# Mutations in a nanobody against a DUF3775 domain-containing protein

The target was a DUF3775 domain-containing protein from Ectothiorhodospiraceae.

Target sequence: MLQISPNLVCWFISHVREFHAQEDVMLPDEPDHQNETWIDEALEEHADNVVYLELKNTVEELEPELQANMVALMWLGRGDYSEDEWDLALEEAKSNWTPRTADYLLATPMGADYLAEGLAMLGHSCEDD

Starting nanobody (both chains are numbered sequentially): QVQLVESGGGPVEAGGSLRLSCAASGRTFSIFLMAWFRQAPGKEREFLSVLKVALDRTSIADSVKGRFTMSRDPAKITVYLQMNGLKPEDTAVYYCAATTRILLTLSRDEEDYDDWGQGTQVTVSS

Modelled complex:
Amino acid sequence: MLQISPNLVCWFISHVREFHAQEDVMLPDEPDHQNETWIDEALEEHADNVVYLELKNTVEELEPELQANMVALMWLGRGDYSEDEWDLALEEAKSNWTPRTADYLLATPMGADYLAEGLAMLGHSCEDD
Amino acid sequence: QVQLVESGGGPVEAGGSLRLSCAASGRTFSIFLMAWFRQAPGKEREFLSVLKVALDRTSIADSVKGRFTMSRDPAKITVYLQMNGLKPEDTAVYYCAATTRILLTLSRDEEDYDDWGQGTQVTVSS
């Protein structure tokens, strides 16, 4: 079951889209959760970005288990897992959690779209209906 | 574009308590801060409290610290202002405000808030 608040994920999605839409933000094509050097290279130039810093701080204040929920949502929406494989995706994300999880989420160019799709597959929507 | 509706105002005797509510609708998922302000007759609008929605982190004005508490409904974007030990000096129109812009601080500046409710009257009798 999804343990993280869908509302918090929706908040993150909206502001990640804001961050990625900034003219001077360049992101890699396919980030790797386990390659911290790649993450450092992708995000090093944004260390002073207000939106980036606030998003990172917000995720890092979550317990690692909740951070893993976000990663699993992204993998679900990316198509690595089907919706009936949620438990498998979540266990893998928990097992591979690193202190750089926030940066991985922020550095993933389609991350907001993947998170939104992952939520939808689990029956949650960020739209005001 | 966030719509805010305050409720819970009304007459109350000095020493009494009220709980104000502010229900948000529209693009609520992007709200960064929600805040309470008030304006007494003939006075400038006064900051009371602010909440960082994502992490439920709050700050409250020194003038009401210990009497007023800001909180949020965990299930939806509704914020509350619990007001205890009310005094006639607390008589004012109370406003809920929100911003979707990311800021470095828990802003106390009304100019940083883009969306405002219509206000709810609180009248404290002696």

Every structure and every effect on binding described here was predicted by a model, not measured.

## Alanine in place of Ser30, glutamate in place of Ala54

The first step put alanine in place of the nanobody's Ser30 (CDR1) and glutamate in place of its Ala54 (CDR2). By the model, the pair was less likely to bind, so the starting design remained the current lead.

Ser30 had made a backbone hydrogen bond to the target's His15, and Ala54 had rested against the target's Trp11. The mutant could not be placed confidently. Losing a hydroxyl or pushing a charge against tryptophan could each have hurt, but the two effects could not be separated.

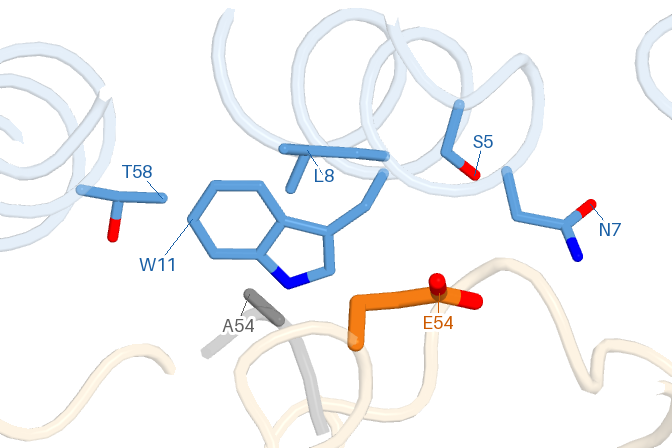
Glutamate in place of Ala54 near the target's Leu8, Trp11 and Thr58, with the old side chain gray, the new one orange and target residues blue. Dashes in these pictures mark polar contacts in a single prediction; only those that persist from model to model count as bonds in the text.

## Threonine in place of Ser30 and of Arg57

With threonine in place of both Ser30 in CDR1 and Arg57 in CDR2, the model judged binding more likely, and this design became the current lead.

Thr30 kept the backbone hydrogen bond to the target's His15, retaining a hydroxyl while adding a methyl group. Nanobody position 57 had no stable contact before or after. The contacts did not explain the gain, and neither mutation could be credited alone.

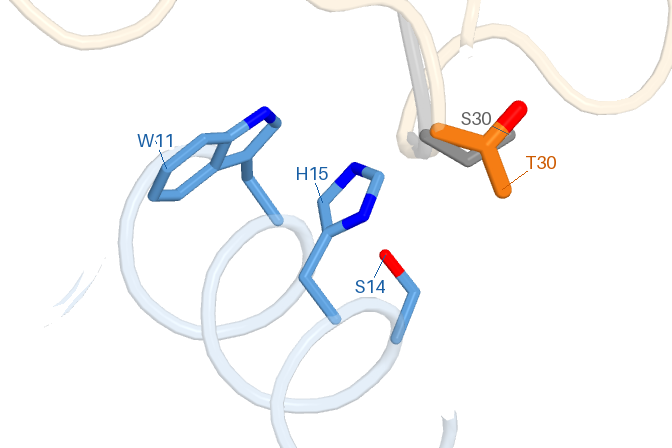
Threonine in place of Ser30, beside the target's Trp11, Ser14 and His15.

## Tyrosine in place of Phe32

Tyrosine in place of Phe32 in CDR1 lowered the predicted likelihood of binding and was not kept.

Phenylalanine had lain against the target's Glu54. Tyrosine preserved that contact and added a hydrogen bond to the same residue. A new hydrogen bond need not be a net gain: this one may not have repaid the cost of stripping water from the polar groups.

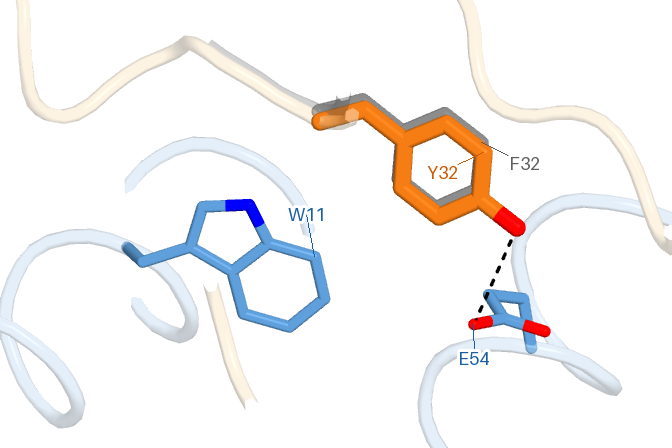
Tyrosine in place of Phe32, with the target's Trp11 and Glu54.

## Valine in place of Thr30

Valine in place of Thr30 left the nanobody far less likely to bind, by the model, and was dropped.

The backbone bond to the target's His15 gave way to an uncertain pose. Valine has nearly threonine's shape but a methyl where the hydroxyl was, suggesting that the hydroxyl helped support this stretch of CDR1.

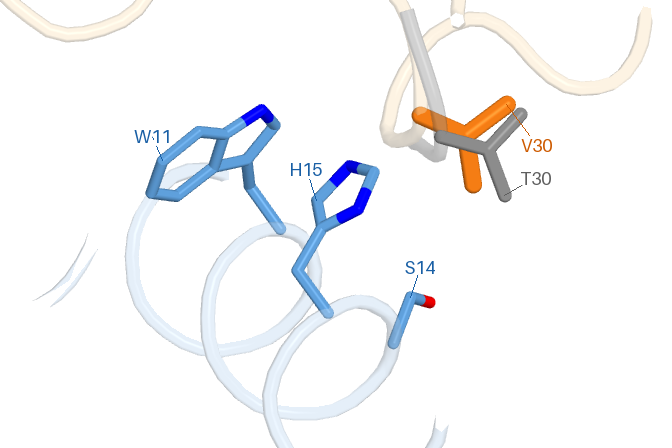
Valine in place of Thr30, near the target's Trp11, Ser14 and His15.

## Histidine in place of Thr30

Next came histidine in place of Thr30. The model found binding much less likely, and threonine stayed.

No reliable complex emerged to show whether the bond to the target's His15 survived. Histidine is polar but bulky, so polarity alone seemed insufficient at a position that had accommodated small, hydroxyl-bearing side chains.

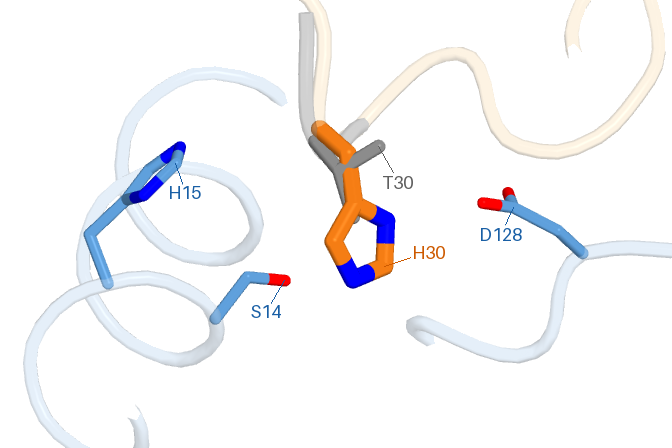
Histidine in place of Thr30, with the target's Ser14, His15 and Asp128.

## Tyrosine in place of Arg27

A design with tyrosine in place of Arg27, in CDR1, was predicted to be far less likely to bind and was set aside.

Arginine had packed against Asp128 in the target's acidic tail, whereas the tyrosine mutant had no dependable placement. A flexible, positive side chain probably suited that negative patch better than a neutral ring.

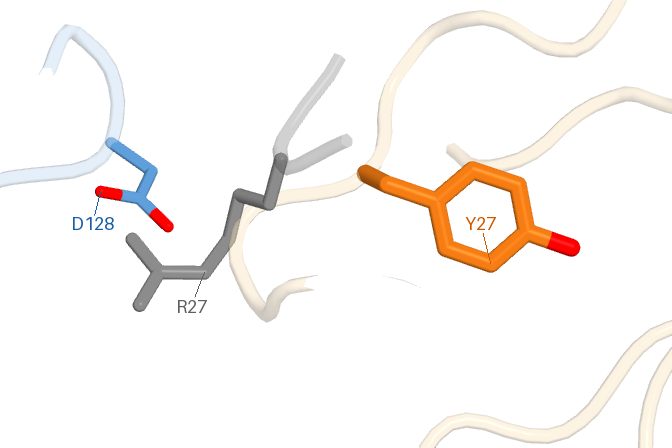
Tyrosine in place of Arg27, next to the target's Asp128.

## Isoleucine in place of Leu55

Isoleucine in place of the nanobody's Leu55, in CDR2, sharply reduced the modelled chance of binding. Leucine was retained.

It had nestled against Thr58 and Glu61 on a target helix, but with isoleucine the pose became uncertain. These isomers are similarly hydrophobic, so shape was the likely cause: isoleucine branches right beside the backbone, and leucine one carbon farther out.

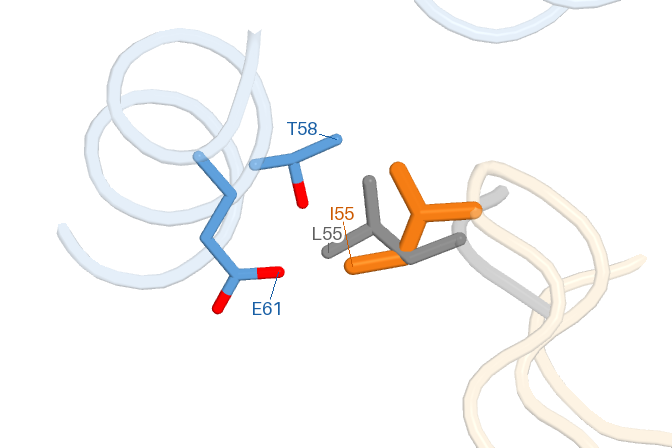
Isoleucine in place of the nanobody's Leu55, with the target's Thr58 and Glu61.

## Leucine in place of Phe32

This step tried leucine in place of Phe32. Binding was far less likely according to the model, and the current lead stood.

Phenylalanine had packed against the target's Glu54, while the leucine variant could not be positioned with confidence. Hydrophobicity alone apparently could not substitute for the flat face of the ring.

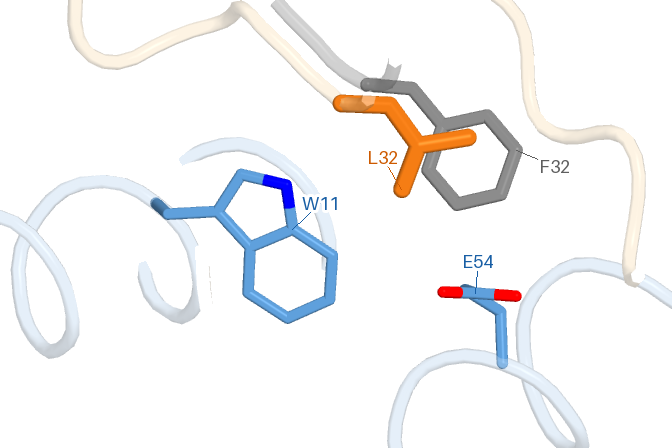
Leucine in place of Phe32, near the target's Trp11 and Glu54.

## Histidine in place of Gly26

Histidine in place of Gly26, in CDR1, made predicted binding much less likely and was discarded.

Glycine had formed a backbone-to-backbone hydrogen bond with the target's last residue, Asp129. The mutant yielded no trustworthy pose. Glycine permits close approaches and unusual backbone angles, either of which a side chain might have prevented.

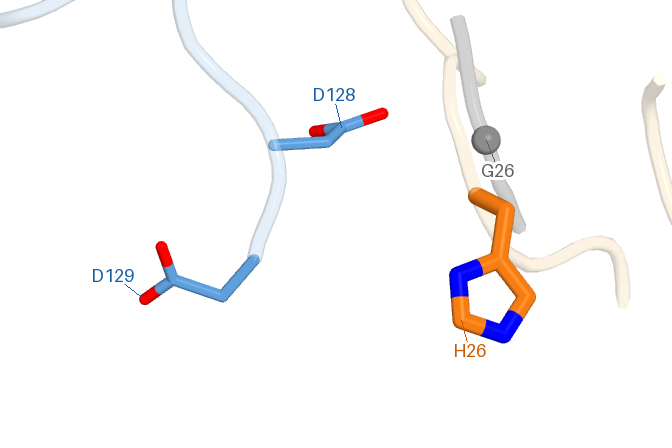
Histidine in place of Gly26, beside the target's Asp128 and Asp129.

## Serine in place of Gly26

With serine in place of Gly26, the design was far less likely to bind in the model, so glycine remained.

Here too, the backbone pairing with the target's Asp129 gave way to an uncertain complex. That even a small side chain fared so poorly suggested a need for glycine itself, perhaps to shape the loop.

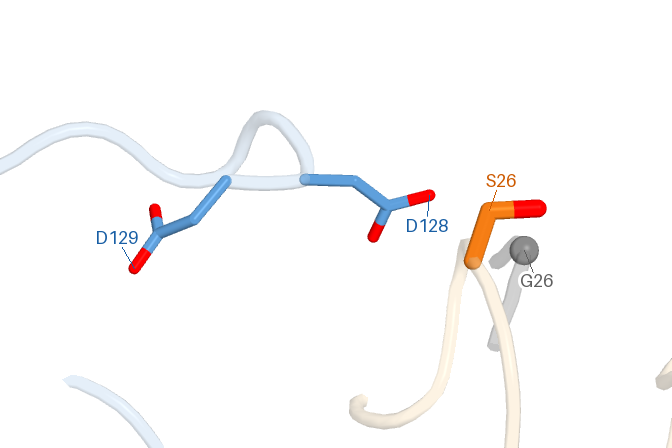
Serine in place of Gly26, with the target's Asp128 and Asp129.

## Leucine in place of Ile102

Leucine in place of Ile102, in CDR3, raised the predicted likelihood of binding and joined the current lead.

Isoleucine had touched the target's His15, Val50, Val51 and Glu54. Leucine gave up Val50, kept the others, and reached the target's Trp11 and Leu55. The nanobody's Leu104 also gained contact with Glu54. Moving the branch outward seemed to seat the side chain better among hydrophobic residues between the target's helices.

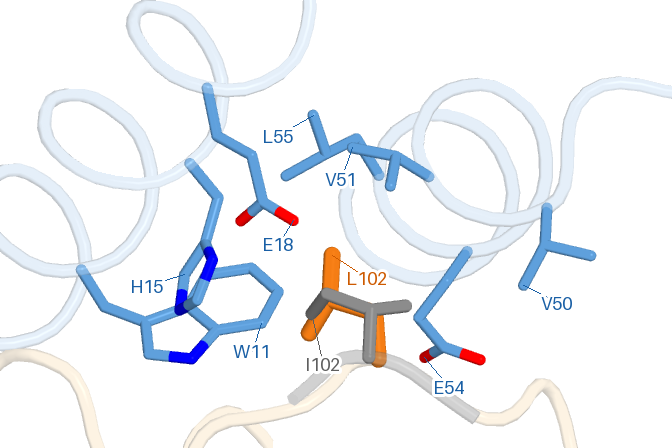
Leucine in place of Ile102, among the target's Trp11, His15, Val50, Val51, Glu54 and Leu55.

## Glutamate in place of Phe32

The model rated glutamate in place of Phe32 far less likely to bind, and it was not adopted.

The ring had rested on the target's Glu54, and without it no convincing pose was found. Besides removing a packing surface, the mutation probably set one negative charge against another.

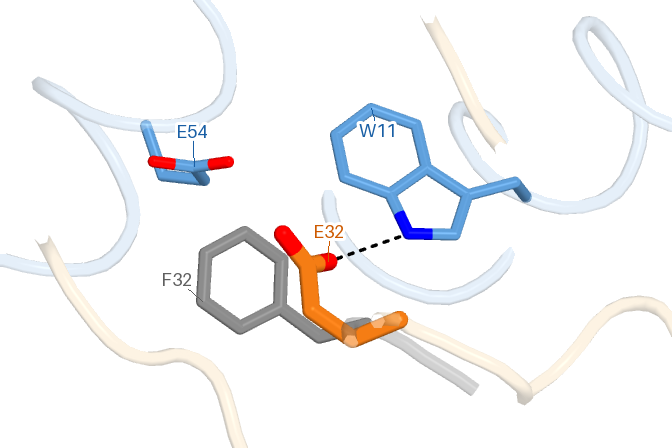
Glutamate in place of Phe32, near the target's Trp11 and Glu54.

## Isoleucine in place of Leu104

Isoleucine in place of Leu104, in CDR3, brought a large fall in the modelled likelihood of binding. The current lead was unchanged.

Leucine had spanned the target's Val50, Leu53 and Glu54, but isoleucine held only Val50. With its bulk nearer the backbone, it apparently could not cover the same stretch of helix.

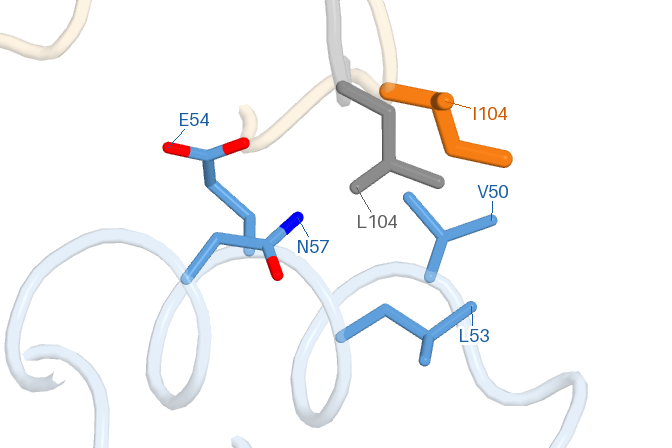
Isoleucine in place of Leu104, with the target's Val50, Leu53, Glu54 and Asn57.

## Isoleucine in place of Leu103

When CDR3 carried isoleucine in place of Leu103, the model found the nanobody much less likely to bind, and the mutation was left behind.

Leucine had only grazed the target's Val50, and isoleucine merely brushed its Glu54. In CDR1, the Gly26 backbone bond to the target's Asp129, absent in the current lead, reappeared, and Thr28 gained a hydrogen bond to that residue. These contacts did not account for the loss, though branching beside the backbone may have disturbed CDR3.

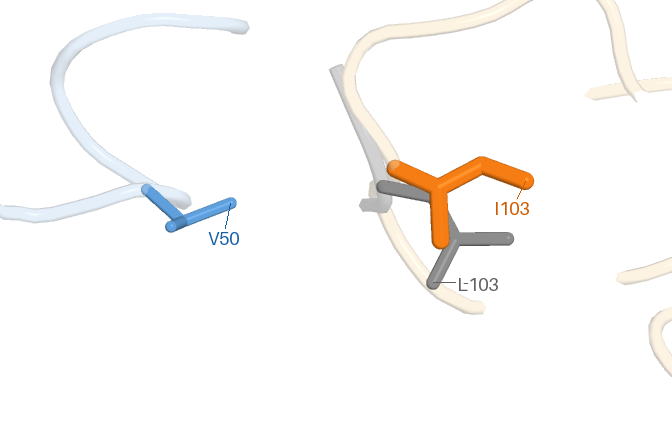
Isoleucine in place of Leu103, near the target's Val50.

## Tryptophan in place of Phe32

Tryptophan in place of Phe32 was far less likely to bind, by the model, and phenylalanine was kept.

Phenylalanine's packing on the target's Glu54 was replaced by an unreliable pose, perhaps because the double ring was too large. Together with tyrosine, leucine and glutamate, this pointed to a site suited to a compact, nonpolar aromatic ring.

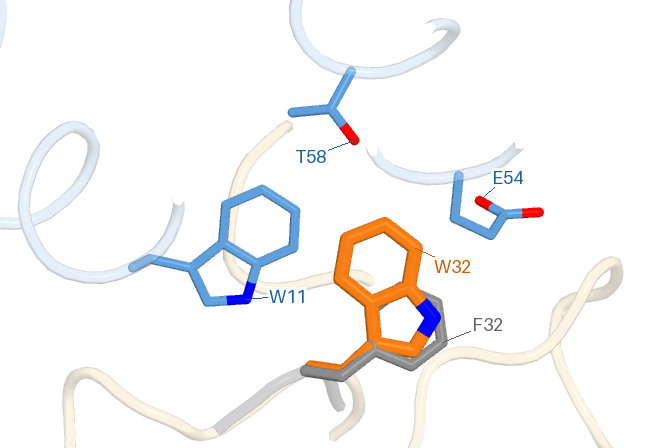
Tryptophan in place of Phe32, with the target's Trp11, Glu54 and Thr58.

## Lysine in place of Thr28

With lysine in place of Thr28 in CDR1, predicted binding became more likely, and the mutant took over as the current lead.

Threonine had made no lasting contact, whereas lysine packed against the target's Asp129 and formed a salt bridge with it. The nanobody's Ser25 also met Asp129, and Gly26 regained its backbone bond there. Nearby, the nanobody's Phe29 exchanged contact with the target's Ser14 for Asn7. The long, positive side chain plausibly helped hold the acidic tail against CDR1.

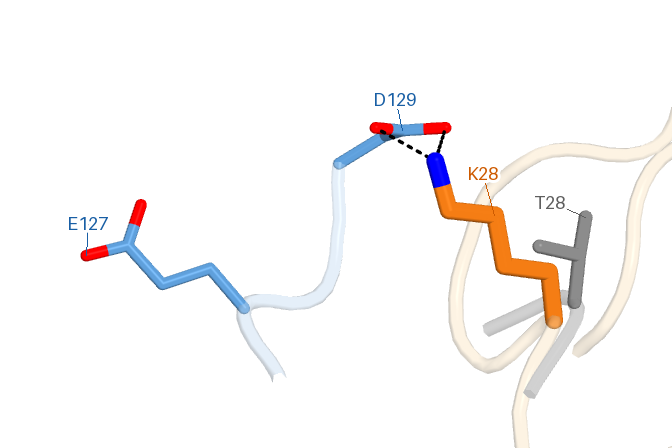
Lysine in place of Thr28, beside the target's Glu127 and Asp129.

## Valine in place of Leu102

Valine in place of Leu102 cut the modelled chance of binding steeply and was not carried forward.

Valine kept the target's Val51 and Glu54 and picked up Val50, but lost its His15 and Leu55. The nanobody's Leu104 also lost the target's Leu53, while framework residue Ala75 gained a backbone hydrogen bond to the target's Asn7. Valine was probably too short to bridge the helices, which isoleucine had managed and leucine seemed to do better.

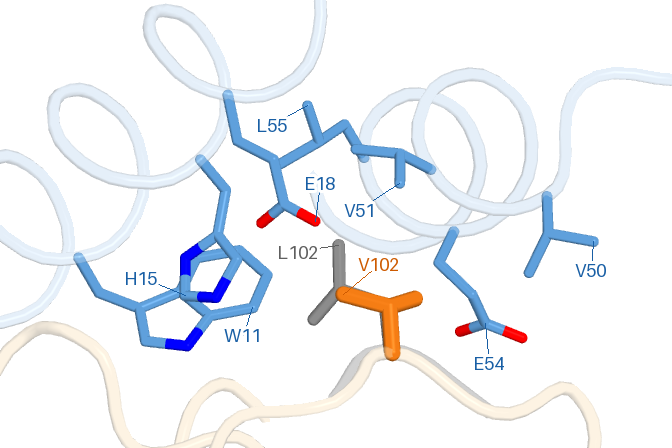
Valine in place of Leu102, among the target's Trp11, His15, Val50, Val51, Glu54 and Leu55.

## Proline in place of Leu103

Proline in place of Leu103 gave a design the model considered far less likely to bind, so leucine stayed.

Although leucine had scarcely met the target's Val50, the mutant had no well-defined placement. Proline, like isoleucine, restricts the backbone, so this position may have mattered by letting Leu102 and Leu104 align with the target.

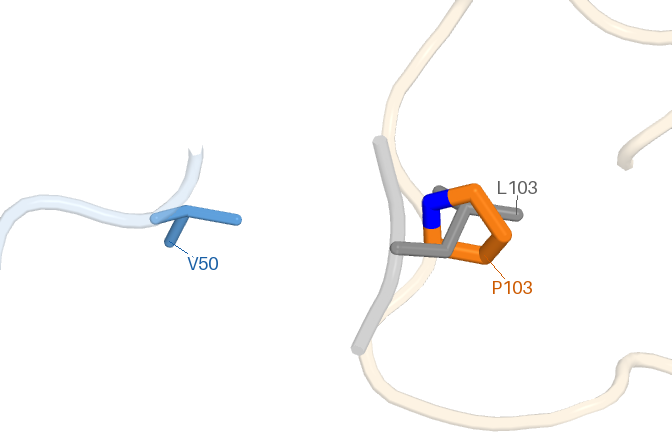
Proline in place of Leu103, near the target's Val50.

## The resulting design

The best design carried lysine in place of Thr28, threonine in place of both Ser30 and Arg57, and leucine in place of Ile102. By the model, it was far more likely to bind than the starting nanobody, and its interface was predicted with confidence.

Final sequence: QVQLVESGGGPVEAGGSLRLSCAASGRKFTIFLMAWFRQAPGKEREFLSVLKVALDTTSIADSVKGRFTMSRDPAKITVYLQMNGLKPEDTAVYYCAATTRLLLTLSRDEEDYDDWGQGTQVTVSS

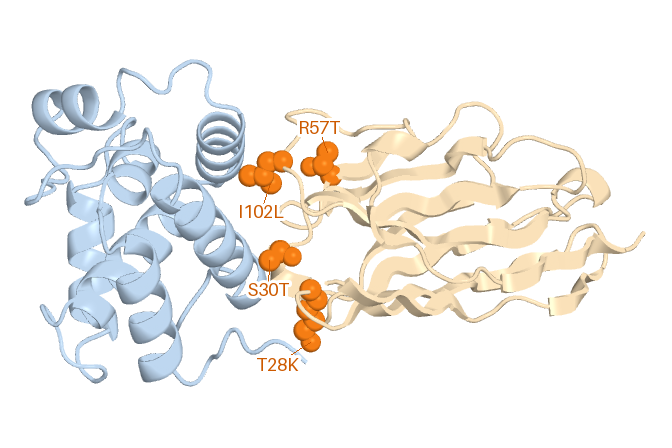
The whole final complex, with the target pale blue, the nanobody pale orange and side chains that differ from the start as orange spheres.

## What this target wants from a binder

At the target's acidic tail, the predictions favored positive side chains, with the nanobody's Arg27 against Asp128 and Lys28 against Asp129, alongside glycine at position 26. Near the target's His15, they favored a small, hydroxyl-bearing residue at nanobody position 30.

On the helices, they favored shape-matched nonpolar residues: Phe32 against the target's Glu54, Leu102 between its His15 and Leu55, Leu104 along its Val50, Leu53 and Glu54, and the nanobody's own Leu55 against Thr58 and Glu61. Leu103 was preferred despite its slight contact.

Other contacts were never tested individually. The nanobody's Phe29 packed against the target's Asn7, Cys10, Cys126 and Glu127. Its Ile31 backbone and Ala54 met the target's Trp11, and its Lys52 formed a salt bridge with Glu54 and a hydrogen bond with Thr58.

On the nanobody, the predictions argued against adding a side chain at 26, trading Arg27 for a neutral ring, putting valine or histidine at 30, replacing Phe32, or using proline at 103. They also consistently disfavored branching beside the backbone at 55, 102, 103 and 104, where leucine was the preferred side chain.